# Mutating a minibinder against an archaeal DUF1284 protein

An arginine stands out from a helix of the target, a DUF1284 domain-containing protein from Archaeoglobales, and meets two glutamates of a 93-residue minibinder. All structures and changes in binding described here are computed, not measured.

Target sequence: MVRFRGHHLICLHFFKGEGYNREFVENLLRALKDAERTGVEVVDGADDVCATCPHNSSGVCAYSSTADAEIRELDKLALNLLSISPGSKVSWSEIRAKIPEIMDVWRQKACTTCDWRNVCHAERSNHRVGSSKHNSKASNNPRDY

Starting binder: SRLAKARRIKAALERLLAALDPEKFRGQRQLTALAIELVQERISALENGEPPISAREFYSRLDDYLDFMEMQLEEAGDPELMRQLRALAAAAN

Here is the predicted structure of the unmutated complex.
């Protein structure tokens, strides 16, 4: 069962294949396949995606002095919007079904400062149920929300 | 042979890459380029008589790419891209 932190539960539905390097991208493809097949354990802090992130320093985002705190706040927001707690085990399809409901708030509060907003947002309509199969590159940026 | 199969897989990946619109499929093109690199590593090892990564690891990583691309290209609804993806999957089988 793959382990995802809060903001990965939202943003990875919009991942299209762009990432830091081959190791990170291949890990992410495997993680998403595992999420589809066996579901997700929701965790607090660094997760299975972070494990290959070049900015991960022993489970802490080292992109900048404030990046880890900012990402943890995005995790809290994501879990609140999804009504999920750390330690929960959830199916990927159940989370996908919630994405249309929460995306207006997520865009407003998290995506406005995301470095990948134009890649992710330009390809999405928030009016389609089940169309959130697209994955975001947001998990590659320590400031991604 | 293993080398002949790897070369067929690479050729199919290159055809898919050429068919993926650079603007519409930027991420999928990056993934396809990474898959080409993986296959080229296997080709080079086999050509030089060097041990490649195991067949199990190689095909597992290729399958991760194929599964993801199937989801992405199904959503795009482009029959030619789906035909090329299926030809690639057949070459890999």
């Amino acid at each position: 069962m793959v382990r995802f932190r809060g903001h990965h539960l939202i943003c990875l539905h919009f991942f299209k294949g762009e990432g830091y390097n081959r190791e990170f991208v291949e890990n992410l493809l495997r993680a998403l396949k595992d999420a589809e097949r066996t579901g997700v354990e929701v965790v607090d802090g660094a997760d299975d995606v972070c494990a290959t992130c070049p900015h991960n320093s022993s489970g802490v985002c080292a992109y900048s002095s404030t990046a880890d705190a900012e990402i943890r706040e995005l995790d809290k927001l994501a879990l609140n919007l999804l009504s999920i707690s750390p330690g929960s085990k959830v199916s990927w399809s159940e989370i996908r079904a919630k994405i249309p409901e929460i995306m207006d708030v997520w865009r407003q509060k998290a995506c406005t400062t995301c470095d990948w907003r134009n890649v992710c947002h330009a390809e999405r309509s928030n009016h389609r149920v089940g169309s959130s199969k697209h994955n975001s590159k947001a998990s590659n940026n320590p400031r991604d929300y | 042979s293993r080398l002949a199969k790897a070369r067929r897989i690479k050729a199919a990946l290159e055809r898919l890459l050429a068919a993926l619109d650079p603007e519409k499929f930027r991420g999928q093109r990056q993934l396809t380029a990474l898959a080409i690199e993986l296959v080229q590593e296997r080709i080079s090892a086999l050509e030089n008589g060097e041990p490649p990564i195991s067949a199990r690891e190689f095909y597992s990583r290729l399958d991760d790419y194929l599964d993801f691309m199937e989801m992405q290209l199904e959503e795009a609804g482009d029959p030619e891209l789906m035909r090329q993806l299926r030809a690639l999957a057949a070459a890999a089988n």

That arginine is the target's Arg22, paired with binder Glu37 and Glu41. Binder Leu31 and Phe68 cover the target's Leu29 and an adjacent loop, while binder Arg26 forms a salt bridge to target Glu18. All mutations are in the binder, and each design is made from the running best and compared with it.

## Trp31, Tyr68 and Tyr72

Introducing leucine 31 to tryptophan, phenylalanine 68 to tyrosine and glutamine 72 to tyrosine is predicted to lower binding sharply. No reliable complex emerges. Leu31 and Phe68 both rest on target Leu29, so larger replacements may crowd this patch.

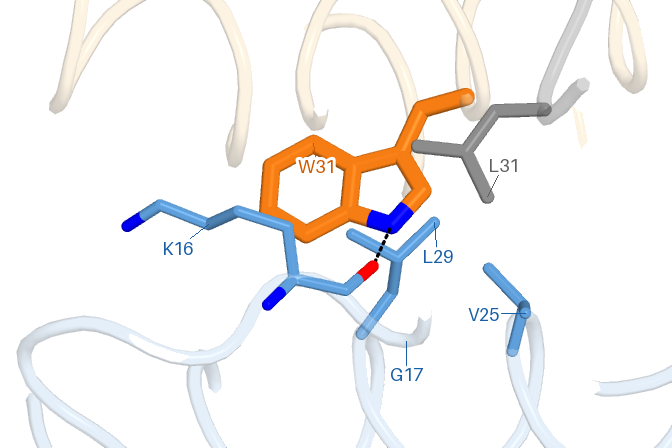
Leucine 31 to tryptophan near target Gly17 and Leu29, with the old side chain gray, the new one orange and target residues blue. Each close-up shows one of several predicted models, with close polar atoms joined by dashes; the text goes by what most predictions agree on, which may be fewer bonds.

## Phe31, Trp38 and Glu64

The binder receives leucine 31 to phenylalanine, leucine 38 to tryptophan and aspartate 64 to glutamate, and the predicted outcome is a steep decline. Its placement becomes uncertain. Glu64 retains the charge that pairs with target Lys33, making the added aromatic bulk a plausible cause.

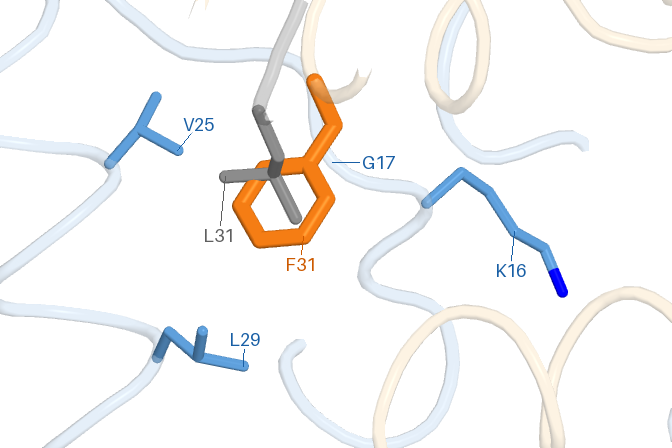
Leucine 31 to phenylalanine beside target Gly17, Val25 and Leu29.

## Lys26 and Tyr38

Computed affinity following arginine 26 to lysine and leucine 38 to tyrosine turns out lower. Lys26 still lies against target Glu18 but loses the salt bridge, suggesting that arginine's reach matters as well as its charge. Tyr38 only grazes target Arg22 and Glu26.

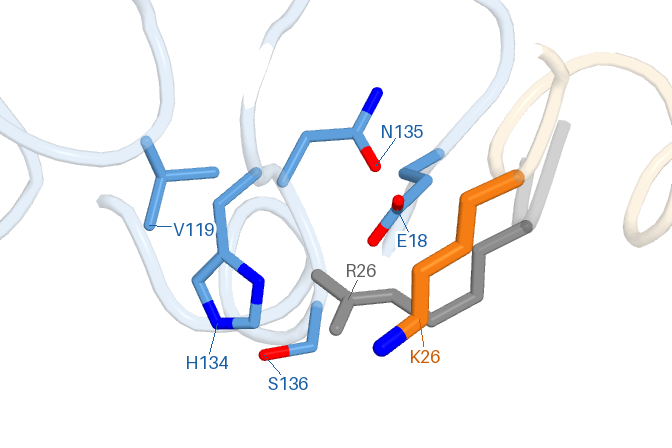
Arginine 26 to lysine near target Glu18 and Val119.

## Phe26, Gln38 and Lys64

If you mutate arginine 26 to phenylalanine, leucine 38 to glutamine and aspartate 64 to lysine, predicted binding goes far down. No dependable pose remains. The mutations remove the charged partners of target Glu18 and Lys33, and Lys64 could repel the latter.

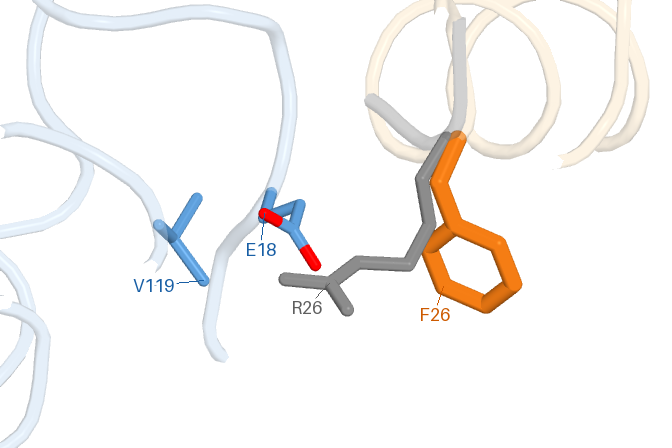
Arginine 26 to phenylalanine near target Glu18 and Val119.

## Phe34, Glu53 and Phe59

According to the prediction, leucine 34 to phenylalanine, isoleucine 53 to glutamate and tyrosine 59 to phenylalanine make the binder better at holding the target. Phe34, on the second helix, keeps leucine's contacts with target Arg22 and Val25 and adds Asn21, although binder Gln30 stops packing against target Glu18. The other two positions make no lasting contact, so the broader ring is the likeliest contributor. This design becomes the running best.

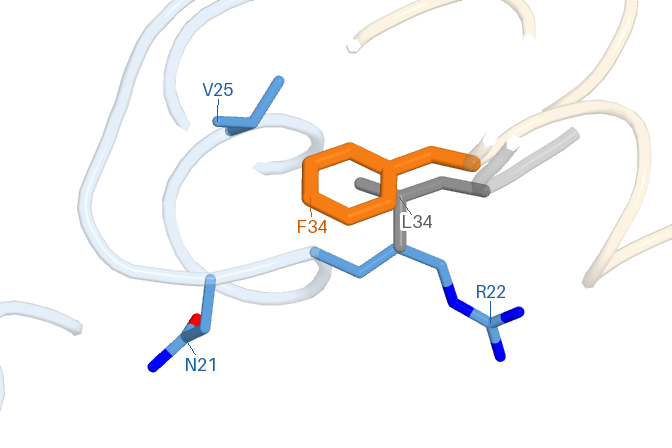
Leucine 34 to phenylalanine beside target Asn21, Arg22 and Val25.

## Tyr26, Arg65 and Ala68

With arginine 26 to tyrosine, tyrosine 65 to arginine and phenylalanine 68 to alanine, binding is expected to fall far below the running best. The complex cannot be modelled with confidence. Alanine cannot match the ring's coverage of target Phe15 and Leu29, and tyrosine offers target Glu18 no charge.

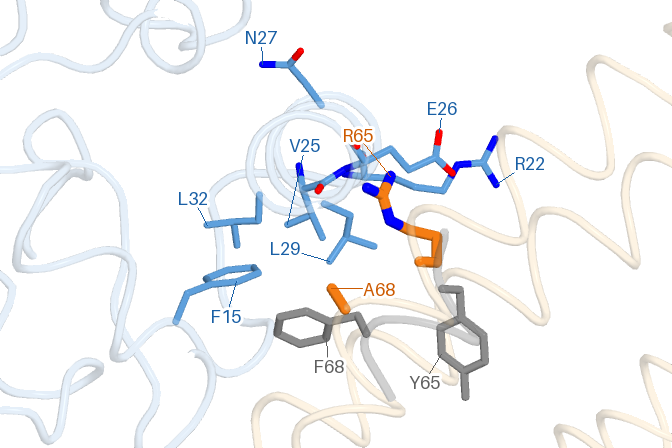
Phenylalanine 68 to alanine and tyrosine 65 to arginine near target Phe15, Glu26 and Leu29.

## His26 and Gln31

Introducing arginine 26 to histidine and leucine 31 to glutamine is predicted to lower binding greatly. His26 trades the salt bridge to target Glu18 for a hydrogen bond. Gln31 bonds to the backbone of target Gly17 but leaves Leu29, and binder Gln28 loses its backbone bond to target Lys16. The new polar contacts apparently cannot repay these losses.

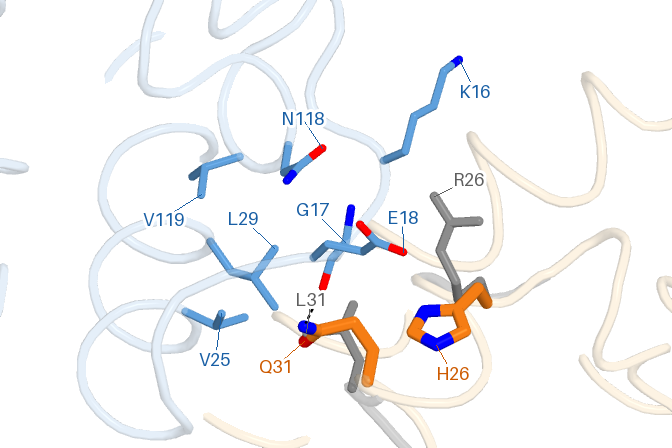
Leucine 31 to glutamine and arginine 26 to histidine near target Gly17, Glu18 and Leu29.

## His27, Glu34 and Tyr41

The mutations are glycine 27 to histidine, phenylalanine 34 to glutamate and glutamate 41 to tyrosine, and predicted binding suffers a large decline. The binder finds no convincing position. Glutamate is probably a poor cover for target Val25, and Tyr41 cannot form a salt bridge to target Arg22.

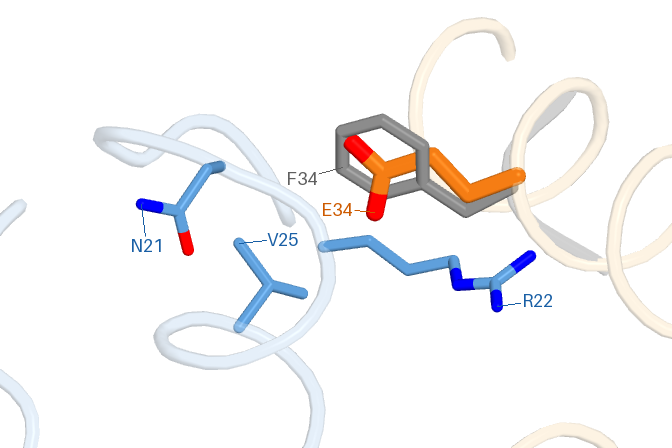
Phenylalanine 34 to glutamate beside target Asn21, Arg22 and Val25.

## Tyr30, Asp61 and Trp65

Modelled affinity following glutamine 30 to tyrosine, arginine 61 to aspartate and tyrosine 65 to tryptophan turns out much lower. The docking is unreliable. Asp61 may repel target Glu26, which arginine attracts, and Tyr30 may disrupt glutamine's hydrogen bond to the backbone of target Gly19.

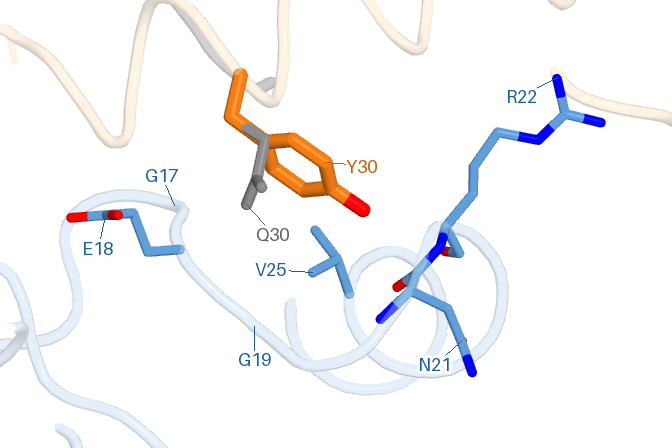
Glutamine 30 to tyrosine near target Glu18 and Gly19.

## Gln26, Phe31, Leu37 and Tyr68

If you mutate arginine 26 to glutamine, leucine 31 to phenylalanine, glutamate 37 to leucine and phenylalanine 68 to tyrosine, predicted binding drops steeply. No trustworthy pose is found. Charged partners of target Glu18 and Arg22 disappear while both side chains over target Leu29 grow, so the cause cannot be isolated.

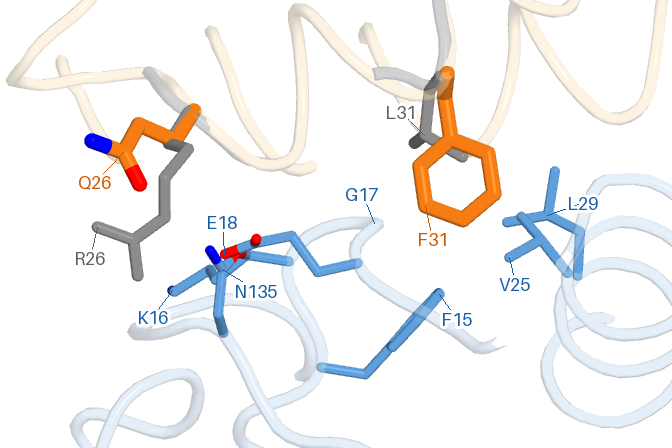
Leucine 31 to phenylalanine and arginine 26 to glutamine near target Glu18, Val25 and Leu29.

## Phe27, Glu31 and Tyr64

According to the prediction, glycine 27 to phenylalanine, leucine 31 to glutamate and aspartate 64 to tyrosine make the binder worse at holding the target. The binder shifts, with Phe27 against the target's Lys16–Glu18 loop and Tyr64 against its Leu29, Arg30 and Lys33. However, Glu31 gives up target Val25 and Leu29, and the salt bridge at position 64 vanishes, losses that seem to outweigh the new packing.

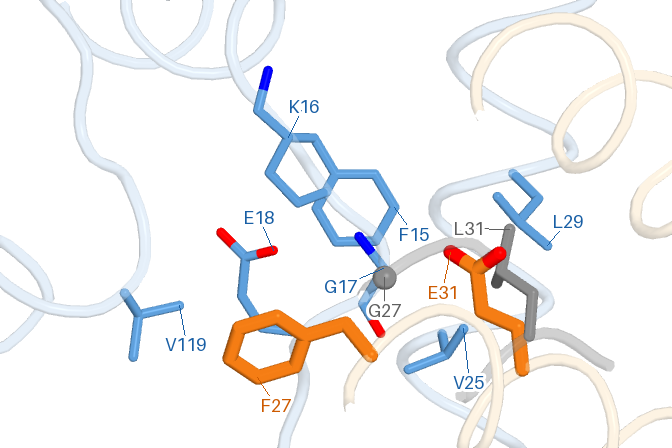
Glycine 27 to phenylalanine and leucine 31 to glutamate near target Lys16, Gly17, Glu18 and Leu29.

## Leu69 and Phe85

Once methionine 69 to leucine and leucine 85 to phenylalanine are considered, binding is expected to increase relative to the running best. Neither position steadily touches the target, so any effect is presumably indirect, perhaps through packing of the binder's third and fourth helices. Elsewhere, binder Tyr65 gains a hydrogen bond to target Glu26, and binder Gln30 and Glu37 pack against target Glu18 and Arg22 respectively. Binder Phe68 loses contact with target Lys16. Both mutations are carried forward.

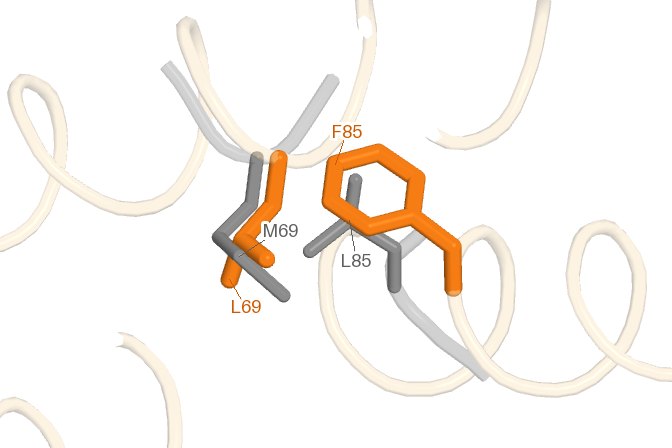
Methionine 69 to leucine and leucine 85 to phenylalanine, with no target residue close enough to be drawn.

## Asp44, Glu56, Asn64 and Pro81

Introducing serine 44 to aspartate, arginine 56 to glutamate, aspartate 64 to asparagine and leucine 81 to proline is predicted to leave binding about the same. Asn64 replaces salt bridges to target Arg30 and Lys33 with a hydrogen bond to Lys33, suggesting that this charge is dispensable here. The other positions make no stable contact, and the running best stands.

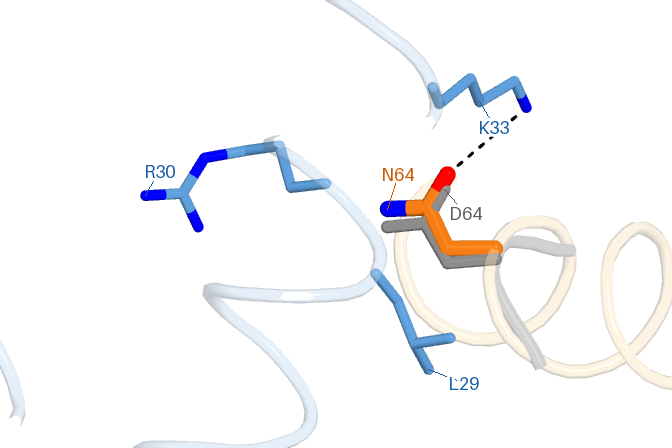
Aspartate 64 to asparagine beside target Leu29, Arg30 and Lys33.

## Arg37, Phe61 and Pro63

The binder receives glutamate 37 to arginine, arginine 61 to phenylalanine and aspartate 63 to proline, and the predicted outcome is a large decline. The pose moves, and target Arg22 loses both salt bridges. Phe61 packs against target Glu26 and Leu29 but cannot pair charges as arginine does. Proline may also distort the third helix.

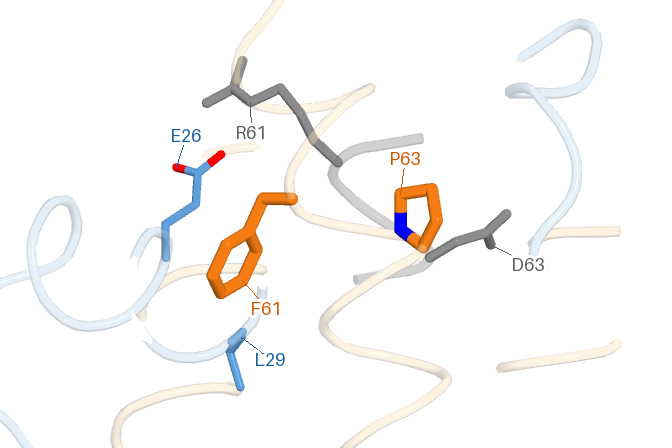
Arginine 61 to phenylalanine and aspartate 63 to proline, with target Glu26 and Leu29.

## Gln27, Asn30, Lys65 and Tyr75

Computed affinity following glycine 27 to glutamine, glutamine 30 to asparagine, tyrosine 65 to lysine and glutamate 75 to tyrosine turns out far lower. The binding mode is unresolved. The shorter Asn30 may fail to reach target Gly19, and Lys65 lacks the ring that covers target Glu26 and Leu29.

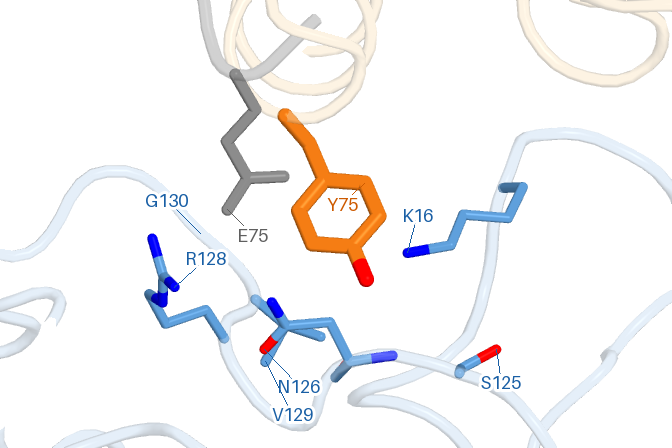
Glutamate 75 to tyrosine near target Lys16, Arg128 and Val129.

## Tyr34, Leu71, Met72 and Arg84

If you mutate phenylalanine 34 to tyrosine, methionine 71 to leucine, glutamine 72 to methionine and glutamine 84 to arginine, predicted binding goes up. Tyr34 keeps target Asn21, Arg22 and Val25, Met72 keeps target Lys16, and Leu71 brushes the target's Val129–Ser131 loop. Arg84 makes no steady contact. The pose shifts and binder Asp64 now packs against target Arg30, but these modest changes do not clearly explain the gain. All four mutations enter the running best.

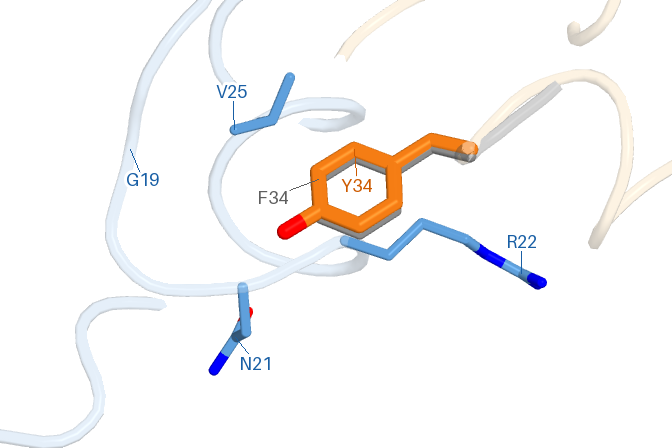
Phenylalanine 34 to tyrosine beside target Asn21, Arg22 and Val25.

## Arg27, Tyr64 and Ser67

According to the prediction, glycine 27 to arginine, aspartate 64 to tyrosine and aspartate 67 to serine weaken the binder's hold. Arg27 forms a salt bridge to target Glu18, but the pose shifts, and binder Arg26 and Gln30 no longer pack there. Both aspartates' salt bridges to target Lys33 also disappear, and a new one from binder Asp63 apparently does not compensate.

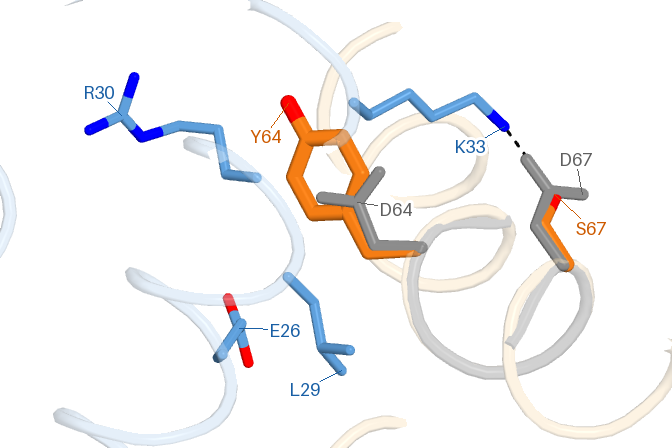
Aspartate 64 to tyrosine and aspartate 67 to serine near target Leu29, Arg30 and Lys33.

## Arg5, Ser27, Asp38 and Ala60

With lysine 5 to arginine, glycine 27 to serine, leucine 38 to aspartate and serine 60 to alanine, binding is expected to decrease relative to the running best. Ser27 hydrogen-bonds to target Glu18, but the binder moves and its Leu31 leaves target Gly17. Asp38 brings a like charge near target Glu26, while positions 5 and 60 lose hydrogen bonds to target Asp144 and Arg30 respectively. Any of these could contribute.

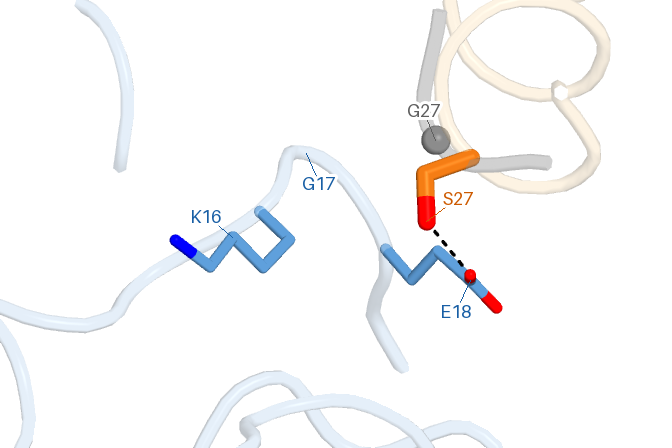
Glycine 27 to serine beside target Lys16, Gly17 and Glu18.

## His34, Asp44 and Ala57

Introducing tyrosine 34 to histidine, serine 44 to aspartate and glutamate 57 to alanine is predicted to leave binding essentially intact. His34 loses target Asn21 but still covers Arg22 and Val25, so a smaller ring appears sufficient. The other positions have no persistent contact, and the mutations are not kept.

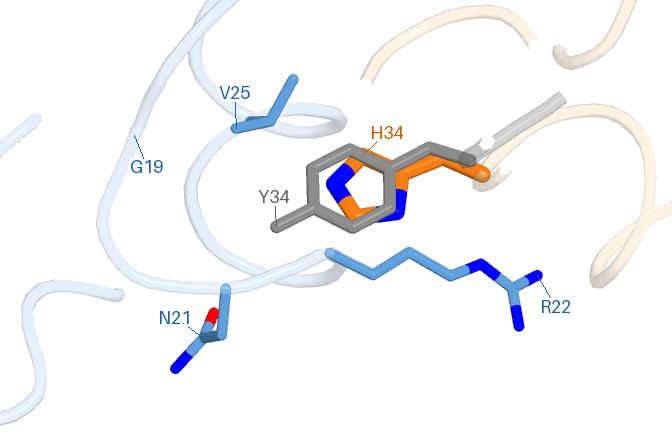
Tyrosine 34 to histidine beside target Asn21, Arg22 and Val25.

## The resulting binder

The best design carries Tyr34, Glu53, Phe59, Leu69, Leu71, Met72, Arg84 and Phe85. It is predicted to bind far better than the start, with a confidently modelled interface. In this complex, binder Phe59 also packs against target Arg143 and Tyr145, and binder Asp63 pairs with that arginine.

Final binder: SRLAKARRIKAALERLLAALDPEKFRGQRQLTAYAIELVQERISALENGEPPESAREFFSRLDDYLDFLELMLEEAGDPELMRRFRALAAAAN

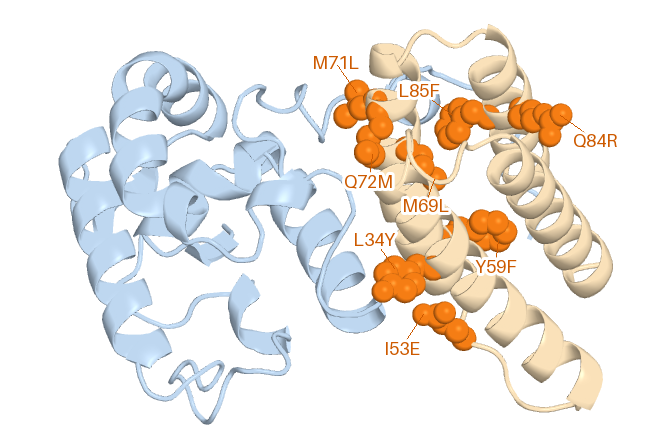
The final complex, with the target pale blue, the binder pale orange and side chains that differ from the start as orange spheres.

## What the target wants

Because mutations come in groups, preferences at single positions are inferences. The predictions favor a hydrophobic center, with binder Leu31 and Phe68 over target Leu29, Tyr65 alongside, and a ring at position 34 across target Arg22 and Val25.

Around this center they favor complementary charges: binder Arg26 for target Glu18, Glu37 and Glu41 for target Arg22, and Arg61 for target Glu26. Binder Asp64 and Asp67 suit the target's basic Arg30 and Lys33, although asparagine is tolerated at 64. Binder Gln30 supplies a hydrogen bond to the target's loop backbone, and substitutions within the binder's helices can help without touching the target.

The predictions argue against bulkier or polar replacements for binder Leu31, replacing Phe68 or Arg26, adding a side chain at Gly27, and reversing the charges that face the target.